# Designing a minibinder for dTDP-4-keto-6-deoxy-D-glucose epimerase

The target is dTDP-4-keto-6-deoxy-D-glucose epimerase from Actinomycetota.

Target sequence: MAELRSIGIDGAWIYQAQVHRDPRGHFVEWFKQDLIRRELGREFPIIQANISDSKRGVVRGIHFSISKEGQAKWITCASGSLYDVVIDLRPNSKTFKKWVGVEISAGSGTSILISEGLGHAFLSLEDDTTISYLLTSPYSPSEELAINPQDPEIGIIWPLDSLQFSKKDQEAPFLKDLIETLKKSPHSGLN

Starting binder: MIRIELAEVKEIREGGPVIRDGKEYPYVVQVTLKDGRVFLALFKEEEDREEFVRKAEKVIEENR

Structure prediction before any mutation:
């Protein structure tokens, strides 16, 4: 049985780790390189790890990388709960423009793998929500692009009212204005 | 827990899929209540979503 479960977009998977609980708390092995090698035949070279803390209603994204190497992400919720969104931004993909929402609570043991070429956004569902994620390439401001989280063609459905965005994300272009950029990306979904 | 009556629905928007607690729900309705609260109604079967939408739209139209 595969431990990485497809979520309906090629290159995106959910991992449900075993959670070990006792009166002292819990323990989870939330990332395992051997799992990725065994099931996907690739390495996940951890180059950078990020943590951010967000208030209820904060949305971050939609973000994606146009770097030559691309950027894969392994994501979990360390505190609180979040609504994670994966978006297929590869123009040649059979699921181009599709999105999937994944609710992740702290302590659930749930992680998401998002491969190169996919977009990422999330919504914090409660105050003091901490997202933790591993990256296969460092943050590169000139190579990270944004698409408006309220883009009408992608049509993400958000489960809360009163959403809060950064100025960058709120003013990000819509998908229609980035089509040529996406077609020229190294990660356009060919093959 | 506050029980949500269909009479309190202001608008709806269909979408999906959403995964909650490791379970996939392909058919989703975003529900906006008259007081502004928003939540998702999640369905495993399209027929169940269609029935929910039909009932909600009838109430919304009658309250116009």

All structures and binding effects here are computed, and only experiments could confirm them.

## Arginine in place of Gln30

Q: What does arginine in place of the binder's Gln30 do?

A: Predicted binding is about the same. On the binder's fourth strand, Gln30 rests against the target's Ile157 and hydrogen-bonds to the backbone of Trp158. Arginine does both and also reaches the backbone of Leu160, to no evident benefit. The starting design remains the running best.

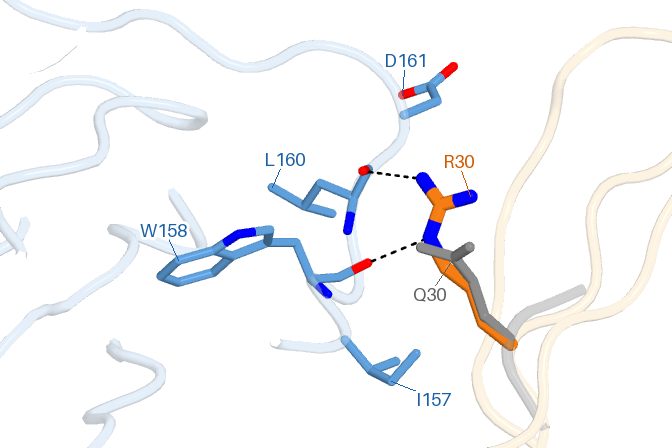
Arginine (orange) in place of Gln30 (gray), with the target's Ile157, Trp158, Leu160 and Asp161 in blue. In every panel, a dashed line is a polar contact in that particular model; the discussion ignores those that don't recur across predictions.

## Lysine in place of Arg20

Q: How does lysine fare in place of Arg20, on the second strand?

A: The modelled interaction is essentially unchanged. Both side chains lie against the target's Glu103 and form a salt bridge with it, which suggests that either long, positive residue serves. Arg20 stays.

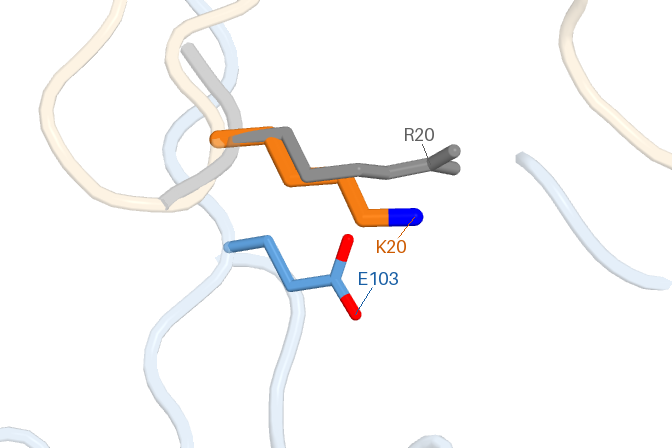
Lysine in place of Arg20, with the target's Glu103.

## Phenylalanine in place of Leu40

Q: What happens with phenylalanine in place of Leu40, on the fifth strand?

A: This swap is predicted to strengthen binding. Leucine touches the target's Pro159, while phenylalanine also reaches Tyr83, Ile157 and Trp158. The broad ring probably covers this hydrophobic patch more fully, enough to outweigh a lost hydrogen bond between the binder's Arg13 and the backbone of the target's Gly155. The variant becomes the running best.

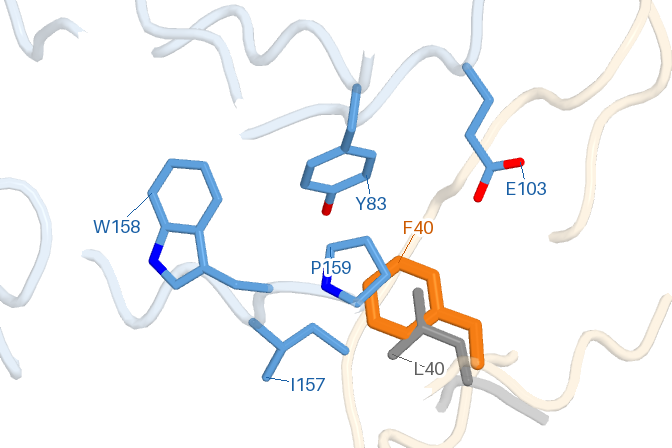
Phenylalanine in place of Leu40, with the target's Tyr83, Glu103, Ile157, Trp158 and Pro159.

## Tyrosine in place of Phe40

Q: And tyrosine in place of the new Phe40?

A: The variant is a poorer predicted binder. Tyrosine keeps the target's Tyr83 and Pro159 and hydrogen-bonds to Glu103, but leaves Ile157 and Trp158. The binder's Val28 also loses its contact with Ile157. The hydroxyl may draw the ring toward a polar partner at the expense of more useful nonpolar packing. Phe40 stays.

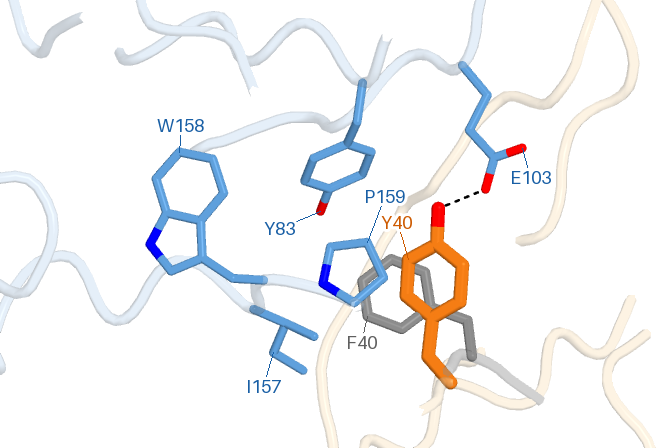
Tyrosine in place of Phe40, with the target's Tyr83, Glu103, Ile157, Trp158 and Pro159.

## Histidine, leucine and methionine in place of Arg13, Val18 and Arg20

Q: What comes of histidine in place of Arg13, leucine in place of Val18 and methionine in place of Arg20?

A: The modelled interaction gets much weaker, and the binder has no reliable placement. In the running best, Arg13 on the first strand leans on the target's Ile157, Val18 on the second meets Tyr83 and Gly101, and Arg20 pairs with Glu103. Methionine cannot form that salt bridge, though any of these swaps could be responsible. None is kept.

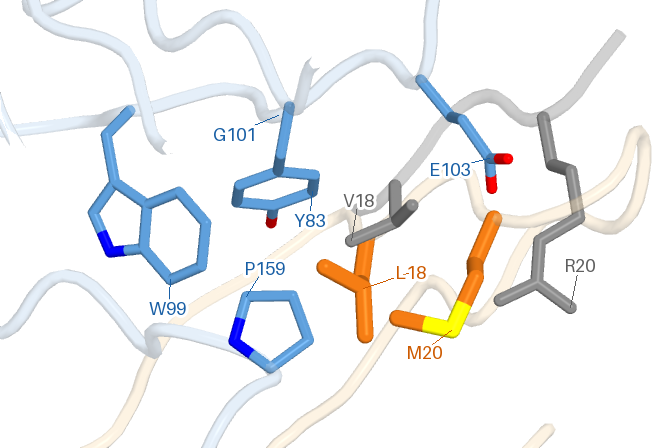
Leucine in place of Val18 and methionine in place of Arg20, with the target's Tyr83, Trp99, Gly101, Glu103 and Pro159.

## Alanine in place of Val18

Q: What about alanine in place of Val18, on its own?

A: It is expected to hurt badly, and the complex no longer settles into a dependable arrangement. Valine's branched side chain sits against the target's Tyr83 and Gly101. Alanine offers less nonpolar surface and is less inclined to form a strand, so both packing and local structure may suffer. Val18 stays.

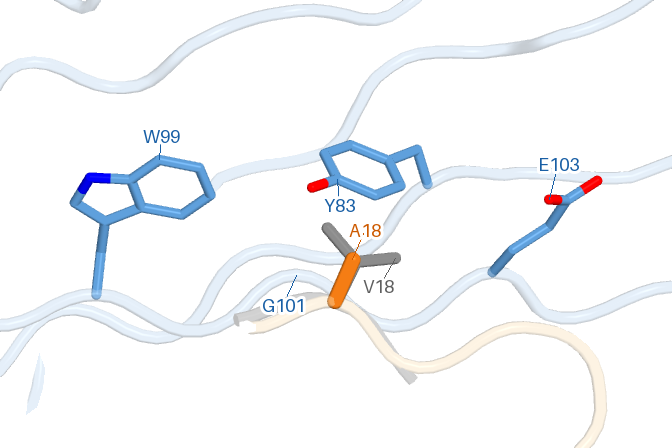
Alanine in place of Val18, with the target's Tyr83, Trp99, Gly101 and Glu103.

## Isoleucine in place of Pro17

Q: What is the effect of isoleucine in place of Pro17, in the loop before the second strand?

A: The swap is predicted to weaken binding sharply. The backbone hydrogen bond to the target's Gly101 survives, but the contact with Val100 goes, and the binder's Val18 comes away from Tyr83. Proline's rigid ring plausibly holds this stretch in a shape that suits both contacts, so Pro17 remains.

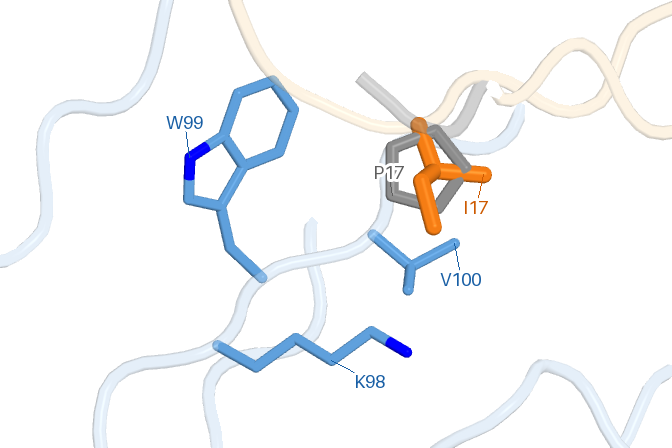
Isoleucine in place of Pro17, with the target's Lys98, Trp99 and Val100.

## Isoleucine in place of Gly15

Q: How does the design respond to isoleucine in place of Gly15, on the first strand?

A: It becomes a far poorer predicted binder. Glycine only grazes the target's Ile157. Isoleucine brushes Ile157 and Pro159, and the binder sits differently on the target. Such light contacts explain little, but the bulky side chain may crowd the original arrangement or restrict the backbone. Gly15 stays.

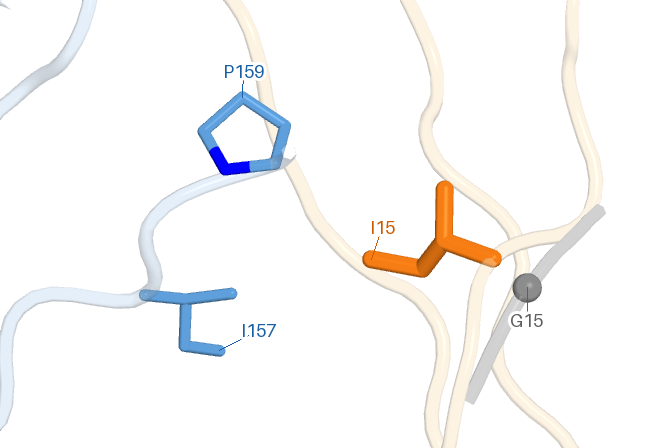
Isoleucine in place of Gly15, with the old binder laid onto the new pose beside the target's Ile157 and Pro159.

## Arginine, lysine and arginine in place of Lys10, Glu14 and Glu24

Q: What follows from arginine in place of Lys10, lysine in place of Glu14 and arginine in place of Glu24?

A: Together they are expected to help. On the first strand, position 10 has no lasting target contact before or after, and position 14 just skims the target's Ile157 either way. On the third, Glu24 lightly touches the target's Arg5, whereas arginine lightly touches Ile7 and Gly8.

These contacts do not account for the gain. The added positive charge may suit nearby acidic target residues such as Glu103 and Asp161, but no single swap can be credited. All three enter the running best.

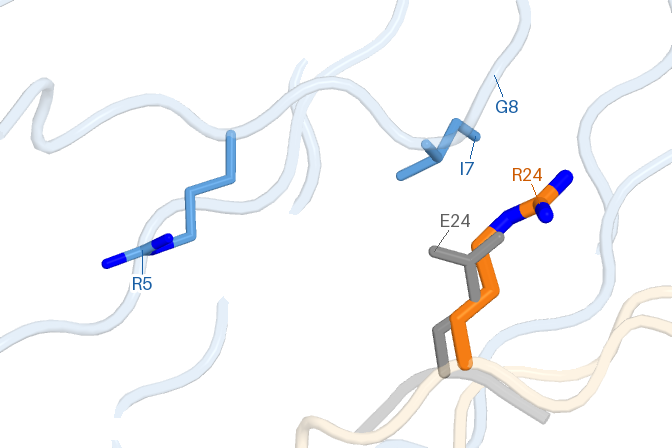
Arginine in place of Glu24, with the target's Arg5, Ile7 and Gly8.

## Glycine, tyrosine and phenylalanine in place of Lys14, Arg24 and Val28

Q: How do glycine in place of Lys14, tyrosine in place of Arg24 and phenylalanine in place of Val28 play out?

A: Predicted binding falls steeply, with no trustworthy pose. Lys14 and Arg24 sit at the fringe of the interface, while Val28, on the fourth strand, presses on the target's Ile157. A ring might crowd that spot, glycine might loosen the first strand, or the lost charges might matter. The causes cannot be separated, and the variant is dropped.

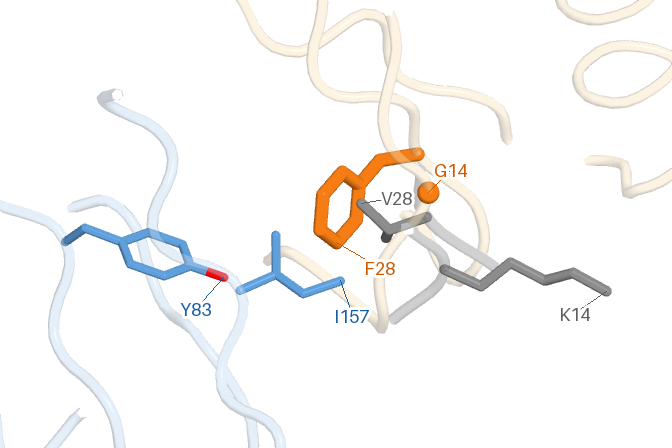
Phenylalanine in place of Val28 and glycine in place of Lys14, with the target's Tyr83 and Ile157.

## Serine in place of Ile2

Q: What does serine in place of Ile2 do?

A: It makes little difference to predicted binding. That fits its location in a loop at the start of the binder chain, where neither residue keeps in touch with the target. The running best retains Ile2.

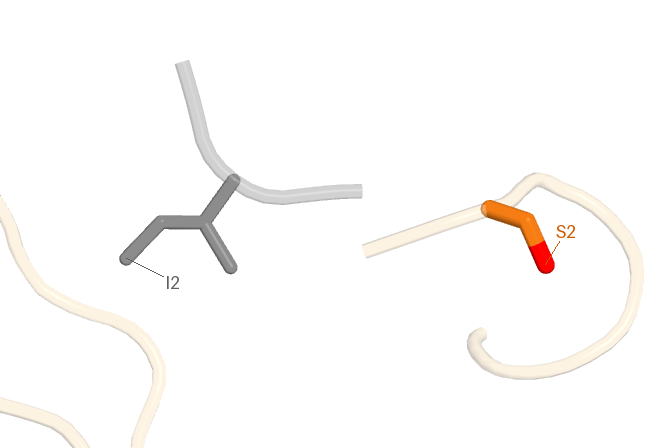
Serine in place of Ile2, with the old binder laid onto the new pose and no target residue close enough to draw.

## Threonine in place of Val18

Q: What happens with threonine in place of Val18?

A: The modelled interaction gets weaker. Threonine, close to valine in shape, still lies against the target's Tyr83 and adds a hydrogen bond to it, but the binder's Val28 loses contact with Ile157. Alanine's larger setback suggests that the branched shape matters, and threonine suggests that the site also prefers it nonpolar. Val18 stays.

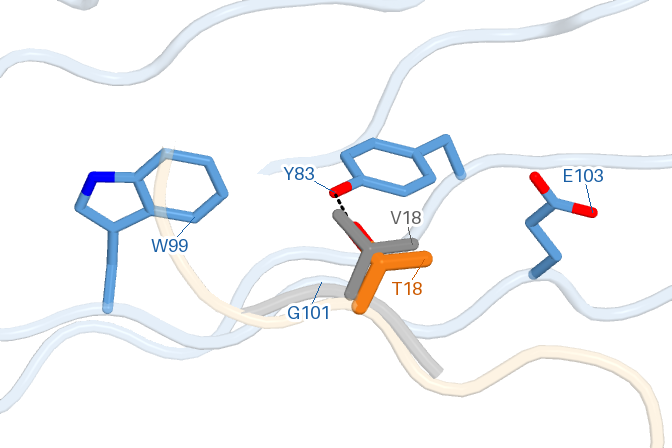
Threonine in place of Val18, with the target's Tyr83, Trp99, Gly101 and Glu103.

## Methionine, asparagine and glutamate in place of Arg13, Arg20 and Phe39

Q: What results from methionine in place of Arg13, asparagine in place of Arg20 and glutamate in place of Phe39?

A: This is a much poorer predicted binder, and its position on the target is uncertain. Arg13 had rested on the target's Ile157, and Arg20 had formed the salt bridge with Glu103, which neutral asparagine cannot replace. Phe39, on the fifth strand, had only glanced off Pro159, though it may support the binder's own fold. The blame cannot be assigned, and none of the swaps is carried forward.

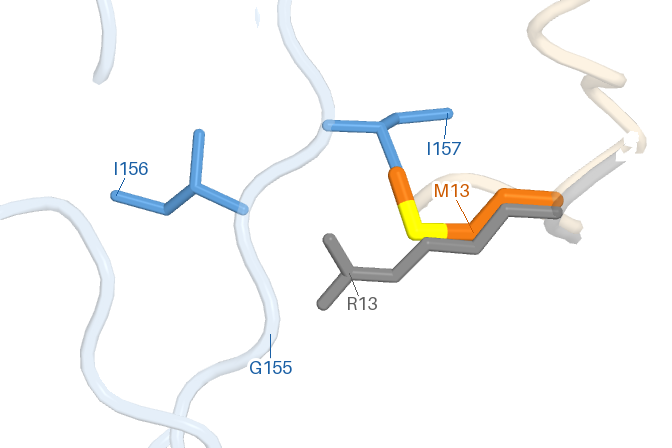
Methionine in place of Arg13, with the variant laid onto the earlier design's pose beside the target's Gly155, Ile156 and Ile157.

## Asparagine, tyrosine and leucine in place of Ile19, Arg24 and Phe40

Q: Where do asparagine in place of Ile19, tyrosine in place of Arg24 and leucine in place of Phe40 lead?

A: They are predicted to weaken binding greatly. Ile19, on the second strand, nestles among the target's Ile7, Ile14, Val100 and Val102. Asparagine keeps the backbone hydrogen bonds to Gly101 and Glu103 and gains a hydrogen bond to Arg5, but gives up Ile7 and Val100.

Tyr24 only brushes the target's Arg5 and Ile7, and Leu40 holds Tyr83 and Pro159 while losing Ile157 and Trp158. Thinner hydrophobic packing is a likely cause, though the share of each swap is unknown. The running best stands.

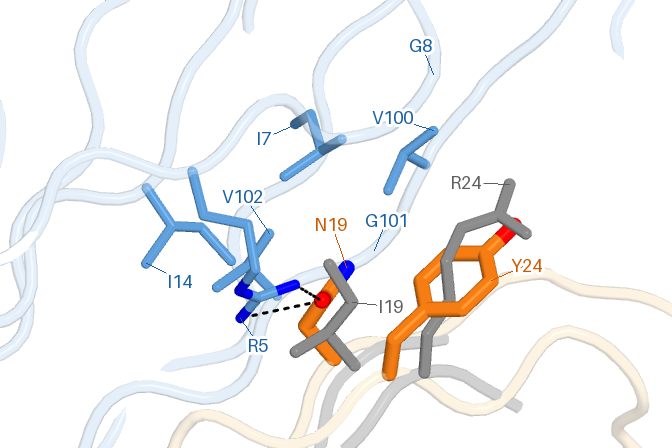
Asparagine in place of Ile19 and tyrosine in place of Arg24, with the target's Arg5, Ile7, Gly8, Ile14, Val100, Gly101 and Val102.

## Asparagine, isoleucine and phenylalanine in place of Pro17, Arg20 and Val28

Q: How does the binder fare with asparagine in place of Pro17, isoleucine in place of Arg20 and phenylalanine in place of Val28?

A: The set is expected to hurt severely, and no convincing complex emerges. It removes the proline ring beside the target's Val100 and the charge facing Glu103, and enlarges the residue against Ile157. Each could contribute, and none is kept.

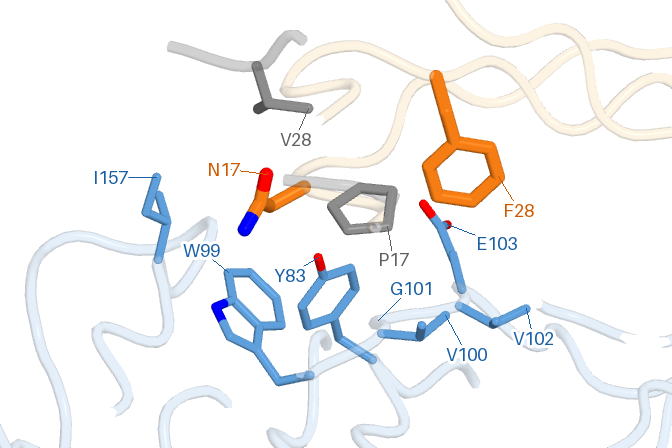
Asparagine in place of Pro17 and phenylalanine in place of Val28, with the target's Tyr83, Trp99, Val100, Gly101, Val102, Glu103 and Ile157.

## The overall best design

The best design carries arginine in place of Lys10, lysine in place of Glu14, arginine in place of Glu24 and phenylalanine in place of Leu40. It is a far better predicted binder than the start, with a confidently modelled interface.

Final binder: MIRIELAEVREIRKGGPVIRDGKRYPYVVQVTLKDGRVFFALFKEEEDREEFVRKAEKVIEENR

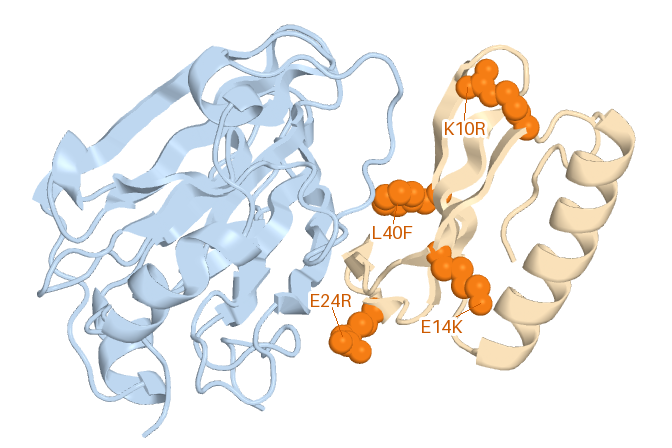
The final complex, with the target in pale blue, the binder in pale orange and the side chains that differ from the start as orange spheres.

## What this target wants from a binder

The predictions favor a binder whose backbone, at positions 17 and 19, pairs with the target's strand at Gly101 and Glu103. Along this stretch they favor proline at 17 against Val100, valine at 18 against Tyr83, and arginine or lysine at 20 facing Glu103. Isoleucine at 19 suits the hydrophobic cluster around the target's Ile14 and Val102, although it is never swapped alone.

At the target's loop from Ile157 to Asp161, the preferred residue is phenylalanine at binder position 40, which links the loop to Tyr83. The binder's Arg13, Val28 and Val38 add packing there, and glutamine or arginine at 30 bonds to the loop's backbone. Arg10, Lys14 and Arg24 are favored as a set.

The predictions argue against bulk at binder position 15, isoleucine at 17, shrinking 18, and hydroxyl groups at 18 or 40. On this surface, an extra hydrogen bond is not expected to make up for lost hydrophobic packing.